# Reading a lysine-rich surface: a binder design walkthrough

W41 is the landmark of this site: a broad aromatic residue on the target's surface, with the loop residues I42, T43 and Q44 beside it in sequence. Two other stretches complete the site. One is a run of three lysines, K54, K55 and K56. The other is the loop from G89 to F94, which mixes small, charged and greasy residues. A binder here has to deal with positive charge, exposed backbone and a few hydrophobic patches at once.

The target is a YdhG-like domain-containing protein from Bacteroidota. The binder is an 85-residue miniprotein, whose loop around residues 58 to 66 and long helix from about residue 68 do most of the touching. All structures and binding changes here are a structure prediction model's judgment of the interface; nothing was tested at the bench.

Target sequence: MKSTDVFELVIQDFSEEIKNIAREIRNLVYKVFPEAVEVVWITQKNIGFGTGSKKKTEHFCWLMPATNHVTFGFNYGAELPDPKNLLEGTGKLFRHCKIKSIAALDNPDLIKLLKYATTYRVPTNK

Starting binder: DVKVEVGRSEDGNPKFTRYVDGLTIEVYFRIDENGKPYFDYVFIDENGKFLKTIRIYIELAPDEDEDEDIFDYADMLLDKAIDKF

Computed backbone of the complex, before any changes:
């Protein structure tokens, strides 16, 4: 890809455990949607993923590392089917969950949310 | 469950208020003297005593509107503010 990975620069000051969780979330996103377009917001230290680079209209999920977890969020999360109540948040549309271990990413209900998110209210890749 | 109120900075009201583990967290959106937008997360204990303010600067994407789109940002960054508290 490129010689410098901006994702790695954003997460570099977090613990190895947090960095590994962030990398596995990123891996999961690309596994579910190989053509994901990744945008990094350096000021907020969050990473967005979409069908294109326009955050407001093309992004479907994001991640944001914290000291003891990595937040995994969905831009239209308030409107996604979430029968297991995995998502939290009080925003207009954004919802998220806190990922505290790599094993949490094996949750099939989380994977279903992500798969649905990749096609919900976002345009198709070109 | 958290009720969210949208306020104006000139009337002194928070953008929204969150209740977490006996804390009240009032959230304000402001612009600094250099034109940089930020949120102030004001932590207040169960007795109404001020504890701490955590300031988080943001950058808006070119297609974002501070009146419409900052609400989700404030919620997104709440976890970061709590982590720093």
């Amino acid at each position: 890809m490129k010689s410098t990975d901006v994702f790695e620069l954003v997460i570099q000051d977090f613990s190895e455990e947090i960095k590994n969780i962030a990398r596995e979330i990123r891996n999961l996103v690309y596994k579910v949607f190989p053509e994901a377009v990744e945008v990094v917001w350096i000021t907020q230290k969050n990473i967005g993923f979409g069908t294109g680079s326009k955050k407001k209209t093309e992004h479907f999920c994001w991640l944001m590392p914290a000291t003891n977890h990595v937040t995994f969020g969905f831009n239209y999360g308030a409107e996604l089917p979430d029968p297991k109540n995995l998502l939290e948040g009080t925003g207009k549309l954004f919802r998220h969950c806190k990922i505290k271990s790599i094993a949490a990413l094996d949750n099939p209900d989380l994977i279903k949310l992500l798969k649905y998110a990749t096609t919900y209210r976002v345009p198709t890749n070109k | 469950d958290v009720k969210v109120e949208v306020g104006r900075s000139e009337d002194g009201n928070p953008k929204f208020t969150r209740y977490v583990d006996g804390l009240t967290i009032e959230v304000y959106f402001r612009i600094d003297e250099n034109g940089k937008p930020y949120f102030d997360y004001v932590f207040i204990d169960e007795n109404g005593k001020f504890l701490k303010t955590i300031r988080i600067y943001i950058e808006l994407a070119p297609d974002e509107d501070e009146d419409e789109d900052i609400f989700d940002y404030a919620d997104m960054l709440l976890d970061k503010a709590i982590d720093k508290f």

## 1. R18→Y + K80→E

What happens when two positive binder residues are replaced, R18 on a strand by tyrosine and K80 on the helix by glutamate? Computed binding goes up, and this mutant becomes the current lead. R18 rested against the target's T90, while Y18 has no lasting contact. K80 gave a hydrogen bond to the backbone of Q44; E80 only grazes M64. The binder also shifts, bringing V2 to G91, V20 to T90 and D72 into a salt bridge with K55. A likely reason is charge: both replacements remove a positive side chain from a binder facing many lysines.

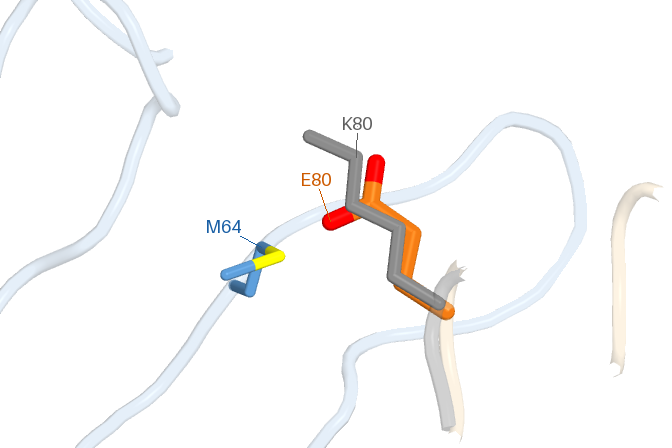
Binder replacement K80→E near target residue M64, with the old side chain in gray, the new one in orange and the target in blue; the old binder is laid onto the new pose. Here and below, any dashes link polar atoms that lie close in one sampled model; the text goes by what most predictions agree on, which may be fewer bonds.

## 2. D72→F + Y73→A + D75→S + L78→I

Can the helix face trade charge and bulk for a different mix, with D72→F, Y73→A, D75→S and L78→I together? Computed binding goes far down, and the lead stays as it was. In the lead, D72 pairs with K55 and touches F94, Y73 hydrogen-bonds to W41, D75 bonds to the backbone of K92 and L93, and L78 rests on T90. The mutant's predicted pose is too uncertain to read new contacts from. Phenylalanine and alanine cannot replace the polar bonds of D72 and Y73, which probably hurts, but four changes at once leave the blame shared.

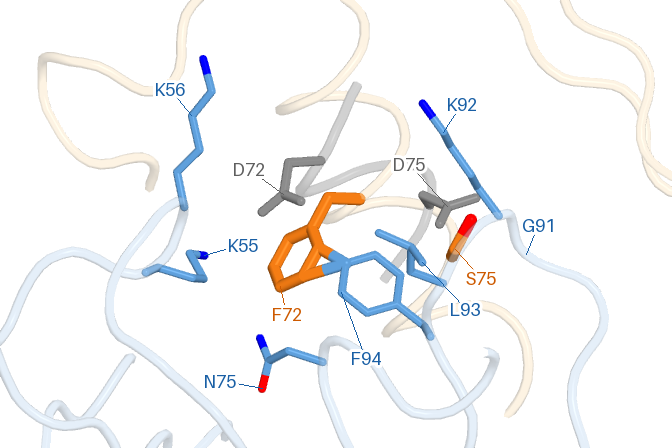
Binder replacements D72→F and D75→S, drawn with target residues K55, K56, G91, K92, L93 and F94.

## 3. E59→P + E64→A + D69→G + Y73→F

How much do the acids of the loop and early helix matter, if E59 becomes proline, E64 alanine and D69 glycine, while Y73 becomes phenylalanine? Computed binding drops far below the lead, which is kept. E59 is densely connected: it touches W41 and T43, its side chain bonds to T43 and to the backbone of I42 and T43, and its own backbone bonds to Q44. D69 forms a salt bridge with K56, E64 lightly touches K55 and K56, and Y73 bonds to W41. No trustworthy pose emerges for the mutant. Losing three negative charges near lysines is a plausible cause, though no single replacement can be singled out.

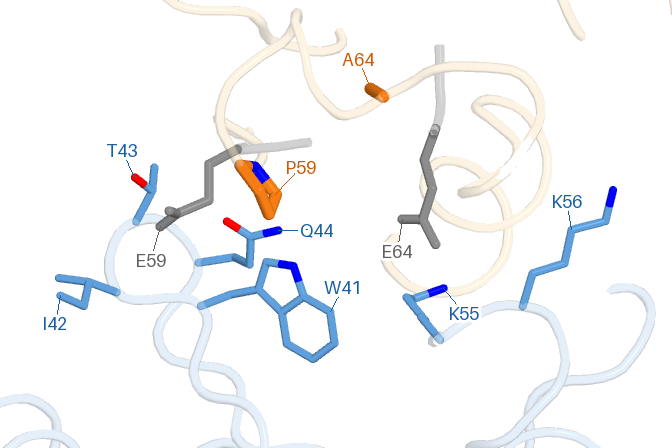
Binder replacements E59→P and E64→A laid onto the earlier design's pose, with target residues W41, I42, T43, Q44, K55 and K56.

## 4. Y57→Q + D63→E

Do residues at the fringe count, when strand residue Y57 becomes glutamine and loop residue D63 becomes glutamate? Computed binding goes far up, and the mutant takes over as the current lead. The contacts do not account for a gain of that size. Q57 brushes T43 and Q44 just as Y57 did, and residue 63 has no lasting contact before or after. Elsewhere, E64 gains a hydrogen bond to the backbone of K55, while D69 loses its salt bridge with K56.

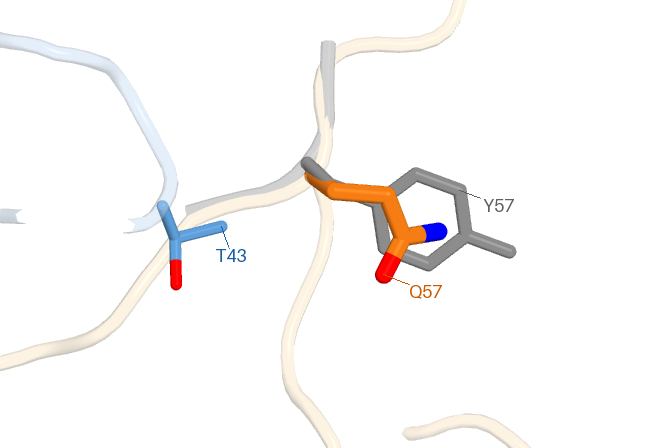
Binder replacement Y57→Q beside target residue T43.

## 5. E66→D + D72→Q

What if one acid is shortened, E66→D in the loop, and another is neutralized, D72→Q on the helix? Computed binding falls far, so the lead remains. D66 gains a salt bridge with K56, where E66 had no steady contact. Q72 keeps its contact with F94 but loses the salt bridge and backbone hydrogen bond that D72 made with K55. The binder also shifts, and E59 loses its bonds to the backbone of I42 and T43. That weaker polar grip beside W41 may be part of the cost.

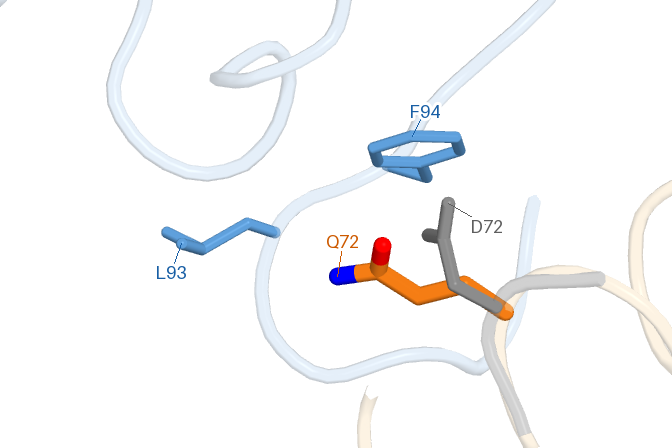
Binder replacement D72→Q near target residues L93 and F94, with the old binder laid onto the new pose.

## 6. Q57→Y + D72→Q

Does glutamine at 72 fare differently when Q57 on the strand returns to tyrosine? Computed binding again goes far down, and the lead is unchanged. Y57 makes the same light contact with T43 and Q44 as Q57. Q72 still touches K56 and F94, but the links to K55 are gone. D69 regains its salt bridge with K56, while E64 loses its bond to the backbone of K55. With contacts both won and lost, the picture does not explain so large a fall.

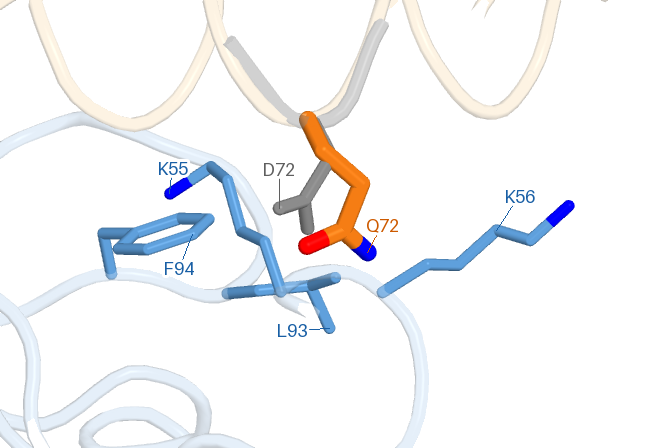
Binder replacement D72→Q with target residues K55, K56, L93 and F94.

## 7. Y73→T + I82→S

Can two helix residues be made smaller and more polar, with Y73→T and I82→S? Computed binding collapses relative to the lead, which stays in place. Y73 hydrogen-bonds to W41 and lies against both W41 and K55; I82 sits against T90. The mutant has no reliable pose to compare. Threonine keeps a hydroxyl but has no aromatic ring, and serine has little greasy surface, so lost contact area is a reasonable inference for the pair.

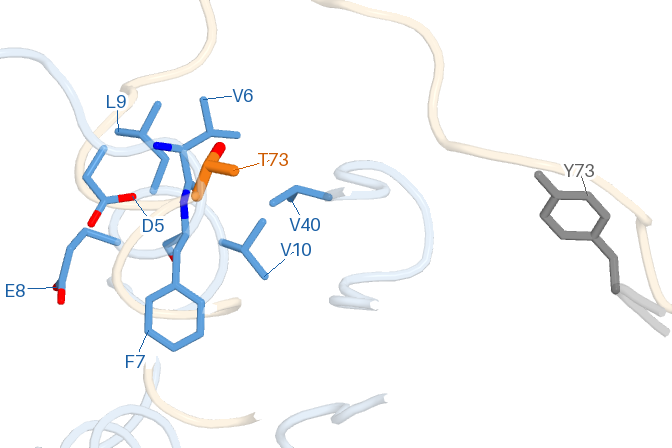
Binder replacement Y73→T laid onto the earlier design's pose, drawn with target residues including D5, F7, L9 and V40.

## 8. E59→K + E80→L

What does a reversed charge do at loop residue E59, when it becomes lysine and helix residue E80 becomes leucine? Computed binding goes far down, and the lead holds. E59 is the residue with the web of bonds to I42, T43 and Q44, while E80 only skims M64. The model does not settle on a dependable pose for the mutant. Lysine adds positive charge on a binder that faces a lysine-rich surface, which probably counts against it, but E80→L may contribute too.

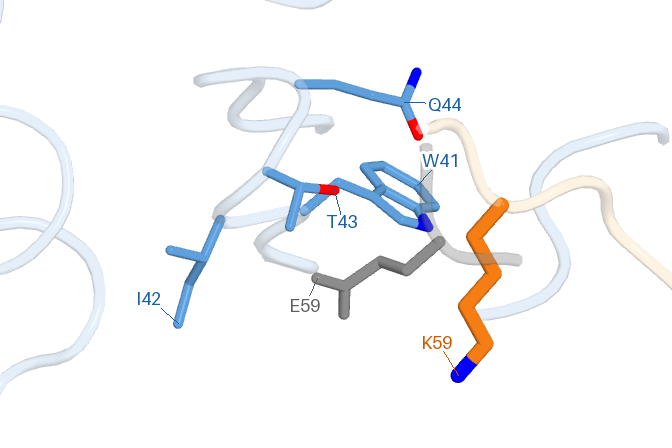
Binder replacement E59→K with target residues W41, I42, T43 and Q44.

## 9. Y18→R + E80→K

Would the original positive residues suit the current lead, with Y18 back to arginine and E80 back to lysine? Computed binding goes far down, and the lead is retained. K80 recovers its hydrogen bond to the backbone of Q44, and R18 lightly touches T90 where Y18 grazed G91 and K92. Yet the binder shifts, and both E64 and D72 lose their hydrogen bonds to K55. One regained bond evidently does not compensate. The added positive charge is again the simplest suspect, with the two replacements untested separately.

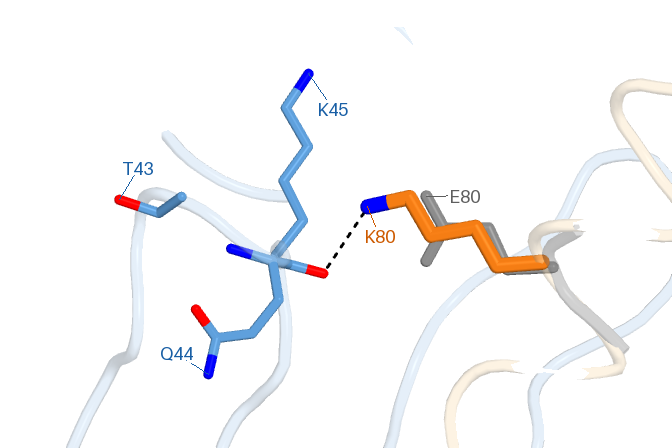
Binder replacement E80→K near target residues T43, Q44 and K45, with the old binder laid onto the new pose.

## 10. Q57→Y + E63→N + E66→D + D72→Q

What if the replacements at 57, 66 and 72 are combined, and loop residue E63 also becomes asparagine? Computed binding goes up, making this mutant the current lead. D66 forms a salt bridge with K56, and so does D69. Q72 gives up the K55 salt bridge but touches K56 and F94 and hydrogen-bonds to Y76. Y57 is still peripheral, and N63 has no steady contact. Acids at 66 and 69 may offset the charge lost at 72. Since Q72 fared badly in two smaller combinations, its value seems to depend on its surroundings, and the gain belongs to the set.

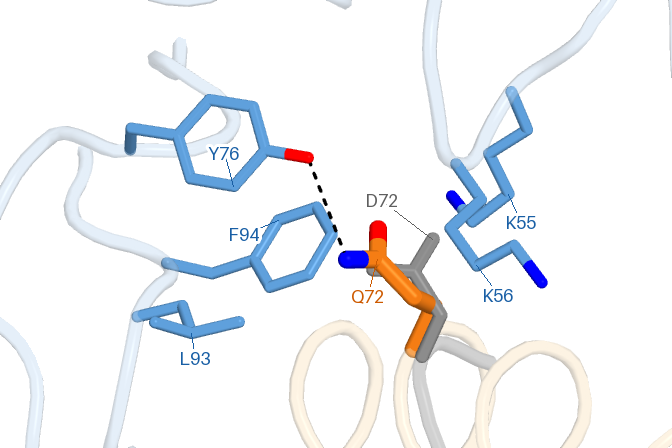
Binder replacement D72→Q with target residues K55, K56, Y76, L93 and F94.

## 11. F71→Y + Q72→L

Could the helix gain from a hydroxyl at 71 and a greasy side chain at 72, through F71→Y and Q72→L? Computed binding drops far, and the lead stays. Y71 touches K92 more lightly than F71 did. L72 keeps K56 but loses F94 and the hydrogen bond to Y76. Further off, V2 gives up its backbone hydrogen bond to K92. Leucine cannot hydrogen-bond through its side chain, which fits the loss at 72, although F71→Y may share the blame.

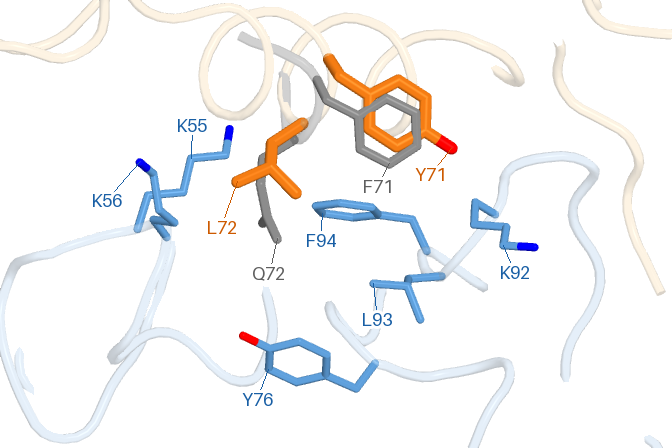
Binder replacements F71→Y and Q72→L among target residues K55, K56, Y76, K92, L93 and F94.

## 12. D1→S + E64→D

What changes when the first residue, D1, becomes serine and loop residue E64 becomes the shorter acid aspartate? Computed binding goes up, and this mutant is the new current lead. Residue 1 has no steady target contact either way. E64 bonded to the backbone of K55; D64 instead forms a salt bridge with K54. D69 also reaches K54, and the backbone of N63 hydrogen-bonds to it. Better pairing of acids with the lysine run is the likely reason, though D1→S was not tested alone.

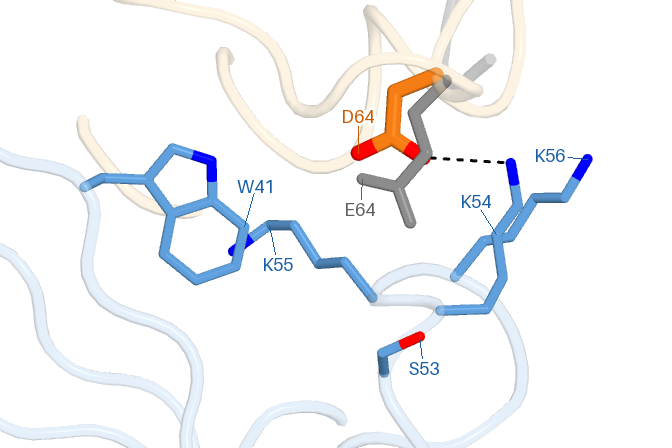
Binder replacement E64→D with target residues W41, S53, K54, K55 and K56.

## 13. Q72→D + Y73→E

Is more negative charge on the helix useful, with Q72 returned to aspartate and Y73 turned into glutamate? Computed binding goes down, and the lead is kept. D72 and E73 both form salt bridges with K55, and E73 hydrogen-bonds to Q44. The price is Y73's contact and hydrogen bond with W41, along with V2's contacts with G91 and K92. Glutamate has no aromatic ring to offer W41, so extra charge may be a poor exchange here.

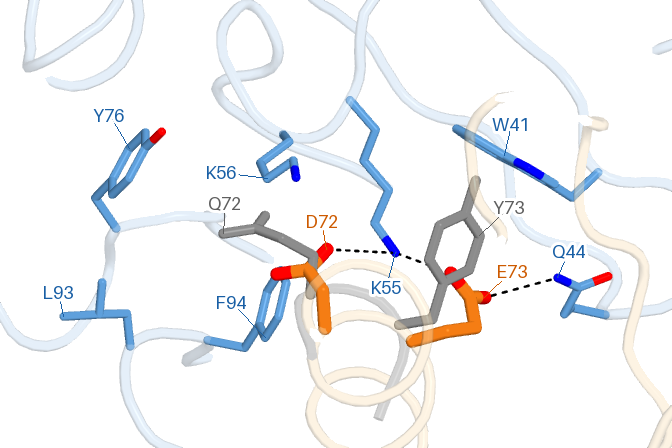
Binder replacements Q72→D and Y73→E with target residues W41, Q44, K55, K56, Y76, L93 and F94.

## 14. Y57→T + F71→L

Can two aromatic residues be trimmed, Y57→T on the strand and F71→L on the helix? Computed binding goes down, and the lead does not change. T57 actually settles against T43, where Y57 made only light contact. F71, however, touches K92 and L93, and L71 has no lasting contact at all. The smaller, non-aromatic side chain at 71 is the likelier problem, but the pair was tried only together.

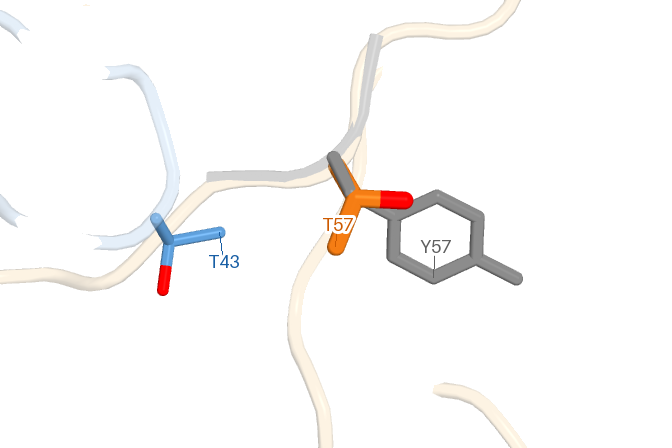
Binder replacement Y57→T beside target residue T43.

## 15. Y73→F + L77→N

What if Y73 loses only its hydroxyl, as phenylalanine, while its helix neighbor L77 becomes polar asparagine? Computed binding goes far down, and the lead stands. Y73 contacts W41 and K55 and hydrogen-bonds to W41; L77 rests on M64. The predicted pose is too unsure to show what replaces these contacts. Phenylalanine cannot make the hydrogen bond, and asparagine is a poor match for greasy M64, so either change could be responsible.

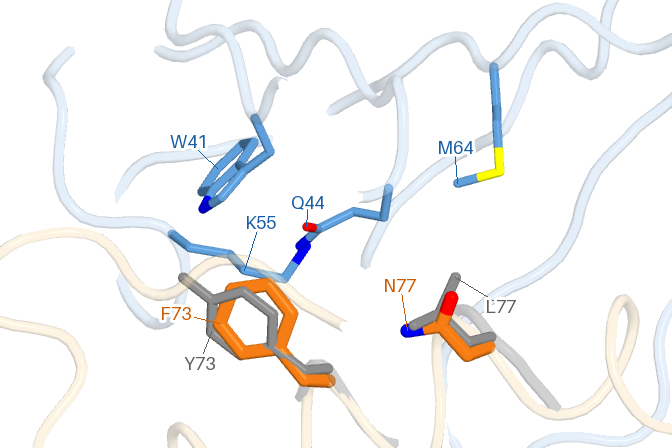
Binder replacements Y73→F and L77→N laid onto the earlier design's pose, with target residues W41, Q44, K55 and M64.

## 16. I58→S + D75→Y

How does the interface respond when loop residue I58 becomes serine and helix residue D75 becomes tyrosine? Computed binding goes far down, and the lead is not replaced. I58 sits against Q44. D75 touches G91, K92 and F94, and its side chain hydrogen-bonds to the backbone of K92, L93 and F94. No firm pose is predicted for the mutant. Tyrosine is bulkier and lacks aspartate's charge, so it probably cannot take over that compact set of bonds, though I58→S clouds the verdict.

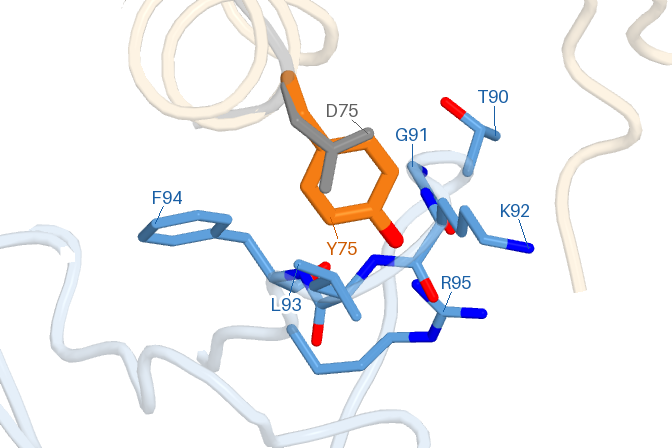
Binder replacement D75→Y laid onto the earlier design's pose, with target residues T90, G91, K92, L93, F94 and R95.

## The best design

The best design is the mutant that introduced S1 and D64. Relative to the start it carries D1→S + R18→Y + D63→N + E64→D + E66→D + D72→Q + K80→E, and its computed binding is far above the starting binder's.

Final binder: SVKVEVGRSEDGNPKFTYYVDGLTIEVYFRIDENGKPYFDYVFIDENGKFLKTIRIYIELAPNDDDDEDIFQYADMLLDEAIDKF

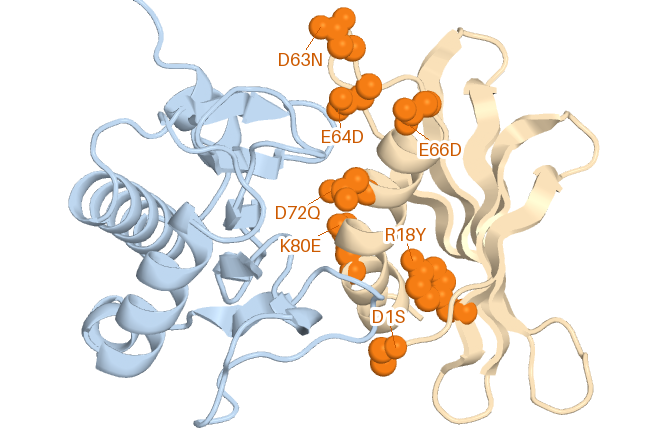
The whole final complex, with the target in pale blue, the binder in pale orange and the side chains that differ from the start as orange spheres.

## What this target wants from a binder

The predictions favor acids facing the lysines: D64 toward K54, D66 toward K56, and D69 toward both. They also favor keeping E59, whose bonds hold the stretch beside W41, and D75, which bonds to the backbone of the K92 to F94 loop. Every mutant that altered either one fell far, always with other changes present.

Position 73 appears to want tyrosine, which offers W41 both a ring and a hydrogen bond. Alanine, phenylalanine, threonine and glutamate all came out lower, again in combinations. Phenylalanine looks best at 71, against K92 and L93. Greasy side chains suit 58, 77, 78 and 82, although none was tested alone.

Position 72 depends on context: glutamine works in the final design, but failed in two others. Position 57 looks tolerant, since both tyrosine and glutamine appear in successful designs. What the predictions advise against is positive charge at 59, or at 18 and 80 together, and giving up the aromatic contact with W41 for more charge.